The target is a retropepsin-like aspartic protease from Victivallis.

Target sequence: MDIFAFSLAYPKQADEIATPVSIGCCSEFCEKGDQPVHQCVAIWDTGATSSMIARHVAEKLGLHAIGQVRIAGVHGAQAANVYKIDLIFGNGMRIPEVKVSEAADGGGFDVLIGMDIIRQGVFIVDGSAGGTNVYFACPAISS

Starting minibinder sequence: RPRSLAAALERNGGVVEYEGGRFTLVASAEDAERLLRDLREHLRRTTNPRLRAALRRVIELVEELLRQFRARQ

Folding the sequences together gives this model.
């Protein structure tokens, strides 16, 4: 499927944009031969340059690092593992081969979907009428 | 008893309540048709020209997605 789309409707002005997601990987990118799937929470964040995965999720899935990146930390730049994952939304709808860097736990997300994904499509947040309507549609997503 | 996301979406026609919101995934022609109705209604009540342009772009993409679902049948 070349196009991915969803909507999200909140009855109030939302403080964050959260969607359900399952995370998978092919055997090349994880320890297990089967493609493991882990159900979790995705936070959509236009303030993030790139997508991230919480450490505990990467550990649970047994992800193999494909590299490292330097990220800013409290005590200067730190190395963070990079993984390749599939974002799976159900009924065969997925965003394959997403590069994510590891984040320390405690950030309030299982996976953070950043501008590397969001900029590839149309992302609408309309809170102007007392609730919040969110739409995302993307013609094709590459990581 | 908790259910998998996929099972919940199948049971509820592509709609699930999640984290205080209603999440709707477009995974079938029926889902696309439903979202198009909602998007066109949203467009009809919207006067801000930037939001109207963005809504039209989403409509174009969901229409193409609908064509793709129908072509695979």
């Amino acid at each position: 499927m070349d196009i991915f789309a969803f909507s999200l409707a909140y009855p109030k002005q939302a403080d964050e944009i959260a969607t359900p997601v399952s995370i998978g990987c092919c055997s090349e990118f994880c320890e297990k031969g089967d493609q493991p799937v882990h159900q979790c929470v995705a936070i959509w964040d236009t303030g993030a340059t790139s997508s991230m995965i919480a450490r505990h999720v990467a550990e649970k899935l047994g992800l193999h690092a494909i590299g490292q990146v330097r990220i800013a930390g409290v005590h200067g730049a730190q190395a963070a593992n990079v993984y390749k994952i599939d974002l799976i939304f159900g009924n065969g709808m997925r965003i394959p081969e997403v590069k994510v860097s590891e984040a320390a736990d405690g950030g309030g997300f299982d996976v953070l979907i950043g501008m590397d994904i969001i900029r590839q499509g149309v992302f609408i947040v309309d809170g102007s009428a007392g609730g919040t309507n969110v739409y995302f549609a993307c013609p094709a997503i590459s990581s | 008893r908790p259910r998998s996301l996929a099972a919940a979406l199948e049971r509820n026609g592509g709609v699930v309540e999640y984290e205080g919101g209603r999440f709707t995934l477009v995974a079938s022609a029926e889902d696309a048709e439903r979202l198009l109705r909602d998007l066109r209604e949203h467009l009809r009540r919207t006067t801000n020209p930037r939001l109207r342009a963005a809504l039209r772009r989403v409509i174009e993409l969901v229409e193409e997605l609908l064509r793709q679902f129908r072509a695979r049948q």

Nothing here rests on binding measurements: every structure and every effect is a prediction.

The first variant combines A54V and R72M and is expected to be a weaker binder than the starting design. Valine in helix 3 lies against target I124 just as alanine did, so its extra bulk finds no new partner. R72 only grazed target M1, and methionine makes no lasting contact. Binder E19 also loses touch with target A18. The cost could come from either mutation.

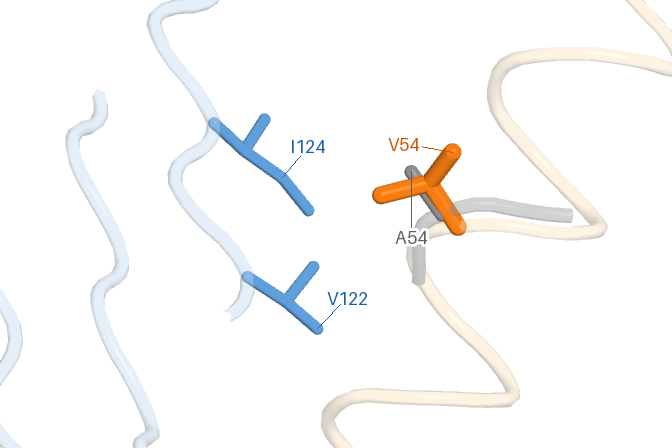
A54V beside target V122 and I124, with the old side chain gray, the new one orange and target residues blue. Only one of the repeated predictions is pictured each time, with dashes for its possible hydrogen bonds; only those that persist from model to model count as bonds in the text.

With F23R and A27R, the design is far less likely to bind, by the model. F23, in strand 2, rested on target F6, T19 and P20, and loop residue A27 sat against target N91. The variant has no reliable bound structure to inspect. Putting a charge on the largely nonpolar patch under F23 is plausibly costly, though the long arginine at 27 may also interfere.

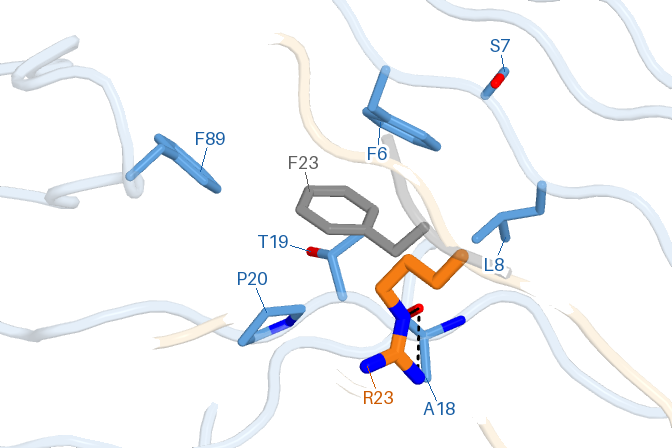
F23R with target F6, L8, T19, P20 and F89.

Q68K is predicted to be neutral. Near the end of helix 3, glutamine lay against target M1, whereas lysine forms a salt bridge with target D2. An ion pair at the edge of an interface competes with water, which may be why the exchange gains nothing.

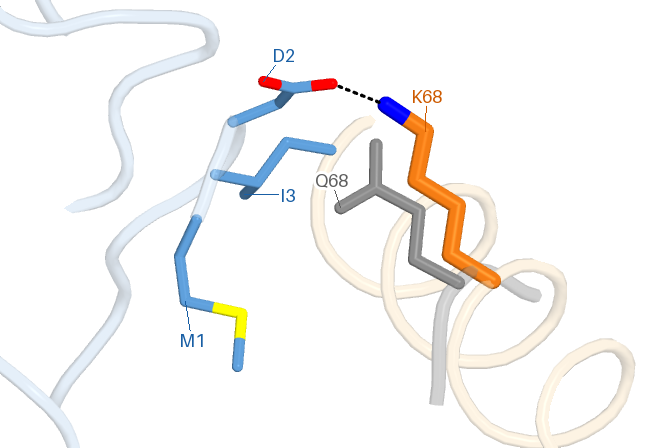
Q68K near target M1, D2 and I3.

Together, L35F, L55V and L61H are predicted to be severely damaging. L35 in helix 2 touched target Y135; in helix 3, L55 covered target I124 and Y135, and L61 met target A137 and P139. No dependable pose remains. Making these leucines respectively bulkier, shorter and more polar probably spoils the fit of the helices, but their individual effects are unknown.

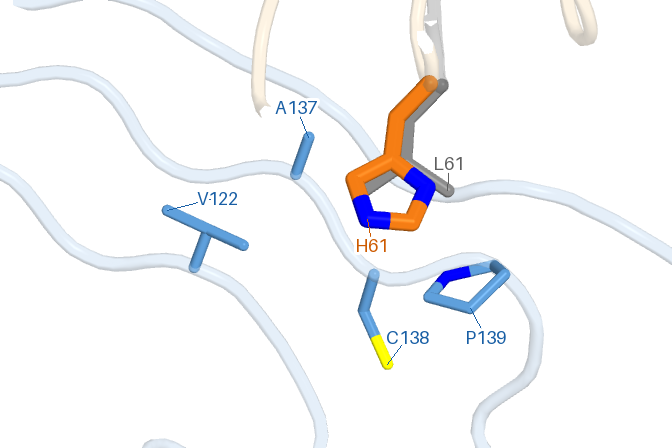
L61H with target V122, A137, C138 and P139.

Q68H is predicted to be tolerated, with no clear gain. Histidine gives up the glutamine's contact with target M1 and merely brushes target I3. Since glutamine, lysine and histidine fare alike, position 68 seems to contribute little.

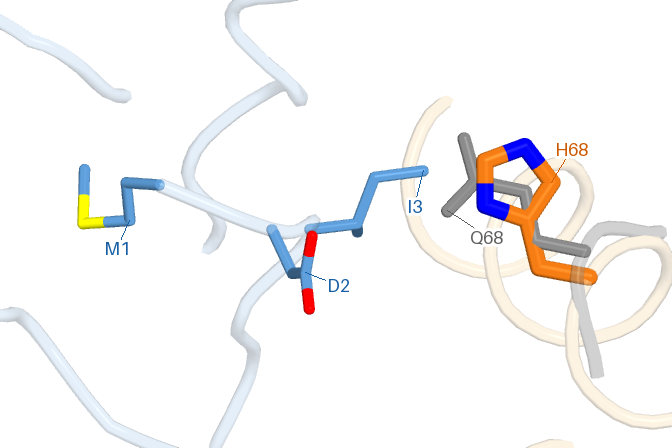
Q68H beside target M1, D2 and I3.

The pair R22F and V58I underperforms in silico. Position 22 keeps its hydrogen bond to target A9, which joins the two backbones and needs no particular side chain. Isoleucine at 58 retains the valine's contacts with target V122 and I124 and also reaches Y135, F136 and A137, but binder R57 comes away from target V122. The larger residue may nudge helix 3, or phenylalanine may suit position 22 poorly. Either way, more contact need not mean a better design.

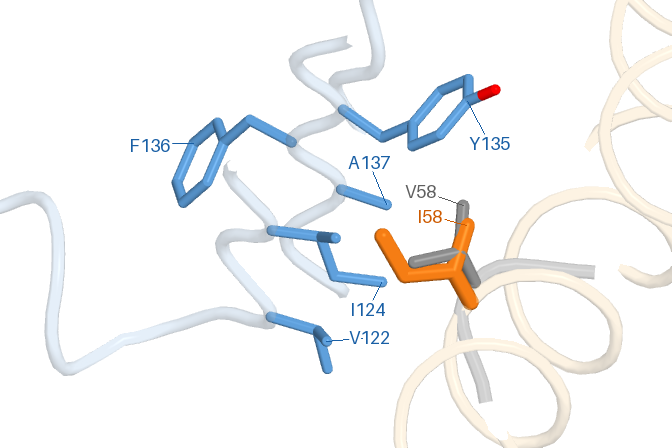
V58I among target V122, I124, Y135, F136 and A137.

L5V with E10N, both in helix 1, is predicted to be neutral. Position 5 stays on target P20 while trading target F89 for Q39, and position 10 has no steady contact in either form. Binder R1 and R3 gain salt bridges to target E16, and R3 also meets target V41, all without a net benefit. The starting sequence remains the best design so far.

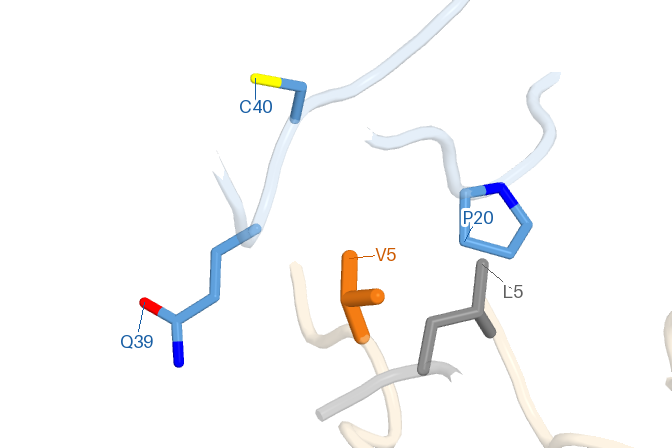
L5V with target P20, Q39 and C40, the old binder overlaid on the new pose.

Combining F23L with A54V gives what is expected to be a weaker binder. Leucine at 23 keeps target F6 and P20 but exchanges T19 for L8, while valine at 54 again meets only target I124. Helix 1 picks up contacts, yet binder L25 leaves target F4 and binder R57 leaves target V122. A54V has now appeared in two poorer variants, which casts suspicion on it, although the loss of the aromatic ring at 23 could matter too.

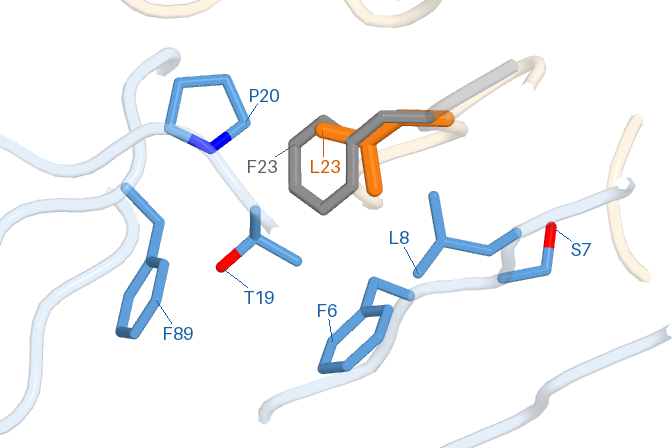
F23L with target F6, L8, T19, P20 and F89.

The variant carrying L39H, L51I and R57M is much less likely to bind, by the model. Binder L39 lay on target Y135, L51 on target D126 and R57 on target V122, and the model can no longer place the binder with confidence. A polar ring at 39 could disturb nonpolar packing, and the β-branched isoleucine could strain helix 3, but neither is tested alone.

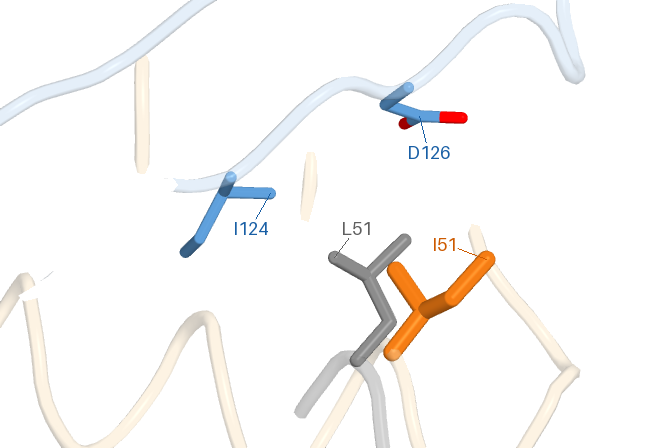
L51I next to target I124 and D126.

L39K with Q68K is predicted to be strongly deleterious. Lysine at 39 still lies on target Y135 and adds a hydrogen bond to it, while lysine at 68 moves from target M1 to I3 and bonds to the backbone of target A140. Contacts shift elsewhere, with binder L35 losing target Y135 and binder L25 losing target F4. Because Q68K alone was neutral, L39K is the likelier cause: a hydrogen bond may not repay the cost of partly burying a charge.

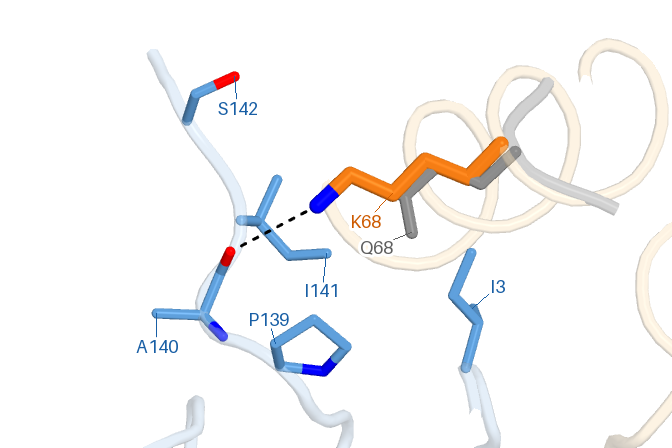
Q68K with target I3, P139 and A140, the old binder superimposed on the new pose.

F23L paired with V26E underperforms badly in silico. No credible complex emerges, so the contacts of F23 with target F6, T19 and P20 cannot be followed. V26, just past strand 2, both hydrogen-bonded to target A5 through the backbone and rested against it. An earlier F23L variant kept its pose, so suspicion falls on the glutamate, a poor match for the methyl group of A5, or on the combination.

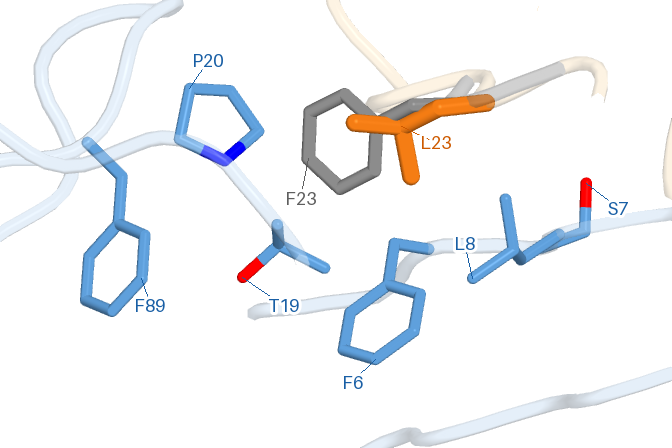
F23L amid target F6, L8, T19, P20 and F89.

G21A is predicted to be beneficial and becomes the best design so far. Glycine at the start of strand 2 only skimmed target L8, A9 and Y10. Alanine sets a methyl group against Y10, and binder F23 now reaches target L8 as well. Alanine also restricts the backbone, which may steady the strand. The gain comes even though binder E19 leaves target A18 and approaches the like-charged target E16.

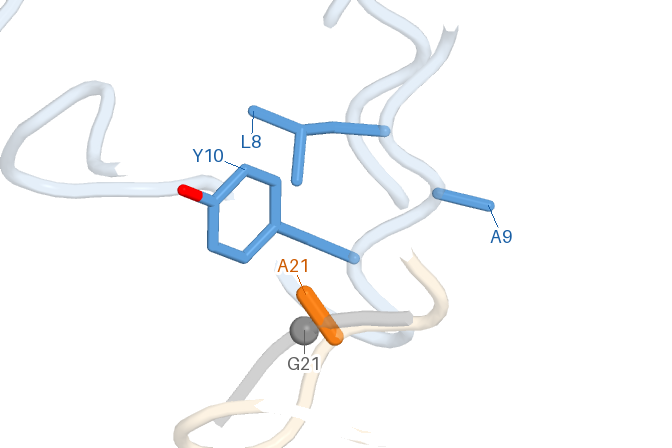
G21A beside target L8, A9 and Y10.

Adding A6V, A21L and R22A to this design is predicted to be highly damaging. Leucine at 21 still touches target Y10, and alanine at 22 keeps the backbone bond to target A9. However, position 6, previously just within reach of target G90 and N91, now meets target C40 and V41, and binder Y18 loses target A18, T19 and P20. This suggests that helix 1 and strand 1 are displaced, perhaps by the added bulk at 6 or 21.

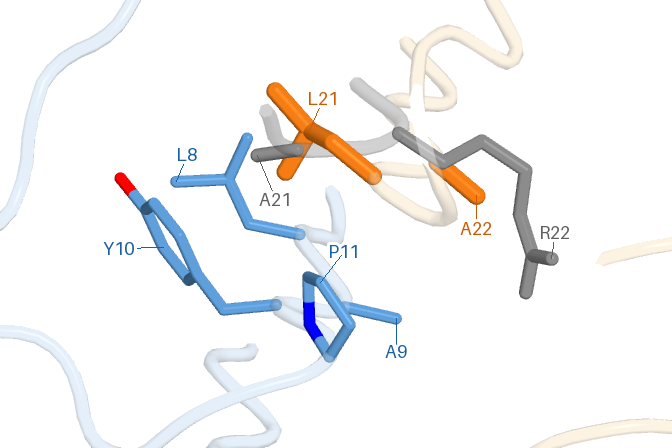
A21L and R22A with target L8, A9, Y10 and P11.

R72N is predicted to be tolerated and is not carried forward. In the best design so far, R72 forms a salt bridge with target D2, whereas asparagine has no stable partner; binder Y18 also slips off target A18. As at position 68, pairing with D2 appears to be worth little.

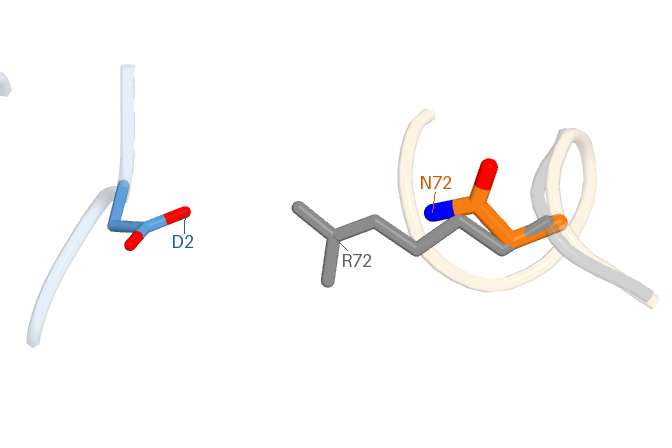
R72N near target D2.

G20L is expected to make a much weaker binder. This glycine, in the turn between strands 1 and 2, lay lightly against target A9, Y10 and P11. Leucine presses on P11 and the end of helix 3 gains contact with target M1, but binder Y18 loses target A18, T19 and P20. Glycine can adopt turn conformations that are costly for leucine, so the mutation probably distorts the hairpin that positions Y18.

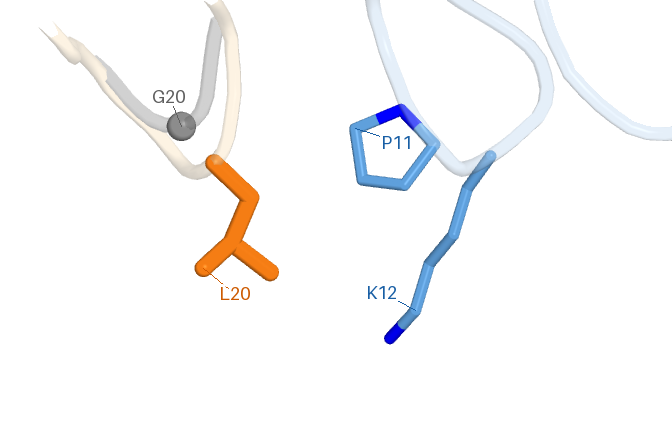
G20L next to target P11 and K12.

The combination of L5I, Y18W and L35E outperforms the best design so far in silico, and all three are kept. Isoleucine at 5 stays on target P20. Tryptophan covers the same target residues as tyrosine, A18, T19, P20 and V41, with a broader ring that may fit them more fully. Glutamate at 35 replaces packing on target Y135 with a hydrogen bond to target S7, and binder E19 no longer sits close to target E16. Any of these could account for the gain.

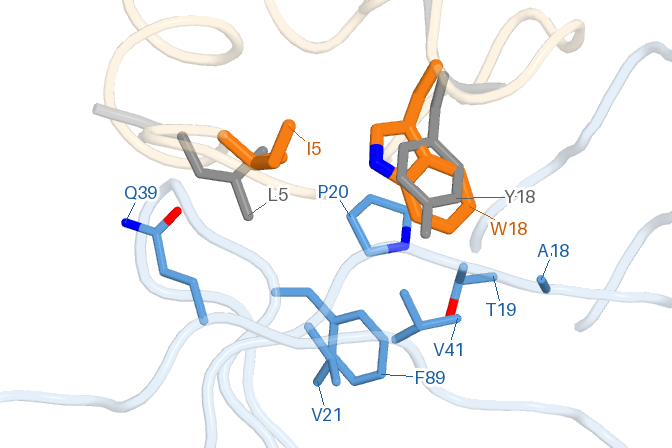
Y18W and L5I with target A18, T19, P20, Q39 and V41.

T24S with A27S is predicted to be advantageous, and both are carried forward. Serine at 24 preserves the backbone pairing with target S7. Serine at 27 keeps the alanine's contacts with target N91 and M93 and adds a hydrogen bond to N91, while binder I5 gains target Q39. A small hydroxyl-bearing residue suits a neighboring asparagine, so the new bond is a plausible explanation, though T24S may contribute.

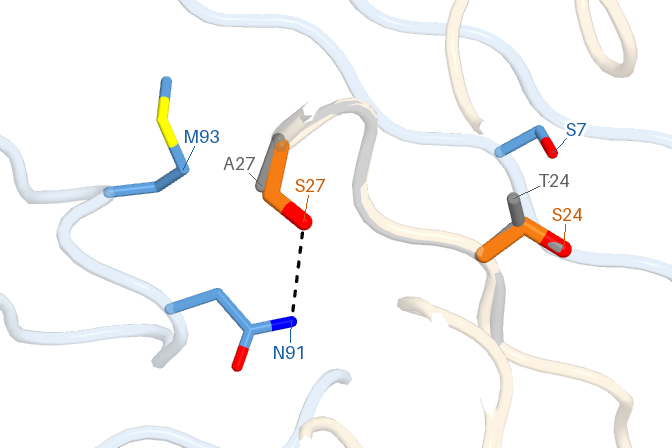
A27S and T24S with target S7, N91 and M93.

This last variant is the best overall. It carries L5I, Y18W, G21A, T24S, A27S and L35E, has a confidently modelled interface, and is expected to be a far stronger binder than the starting design.

Final sequence: RPRSIAAALERNGGVVEWEGARFSLVSSAEDAERELRDLREHLRRTTNPRLRAALRRVIELVEELLRQFRARQ

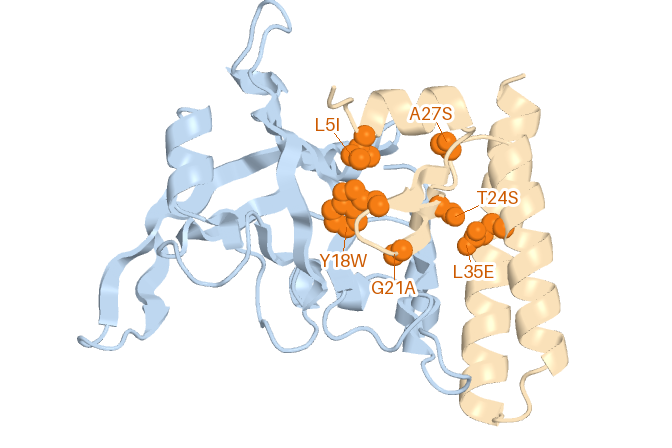
The final complex, with the target pale blue, the binder pale orange and the side chains that differ from the start as orange spheres.

For this target, the predictions favor a binder that extends its sheet, with the backbone at positions 22, 24 and 26 pairing with target A9, S7 and A5. Around that strand they favor nonpolar side chains: aromatics at 18 and 23 over target T19 and P20, an aliphatic residue at 5 on P20, leucine at 25 against target F4, F89 and M93, and valine at 26. Glycine suits the turn at 20, and alanine suits 21 beside target Y10.

The helices cover target V122, I124, Y135 and A137 with L39, A54, L55, V58 and L61. Polar residues fit where they have a partner: binder H42 with target D126 and Y135, S27 with target N91, and E35 with target S7. Salt bridges from 68 or 72 to target D2 offer little. The predictions argue against bulk at 20 and, less certainly because the mutations came in groups, against charges at 23, 26 and 39, larger residues at 21, 54 and 58, and changes that pull residue 18 off the target.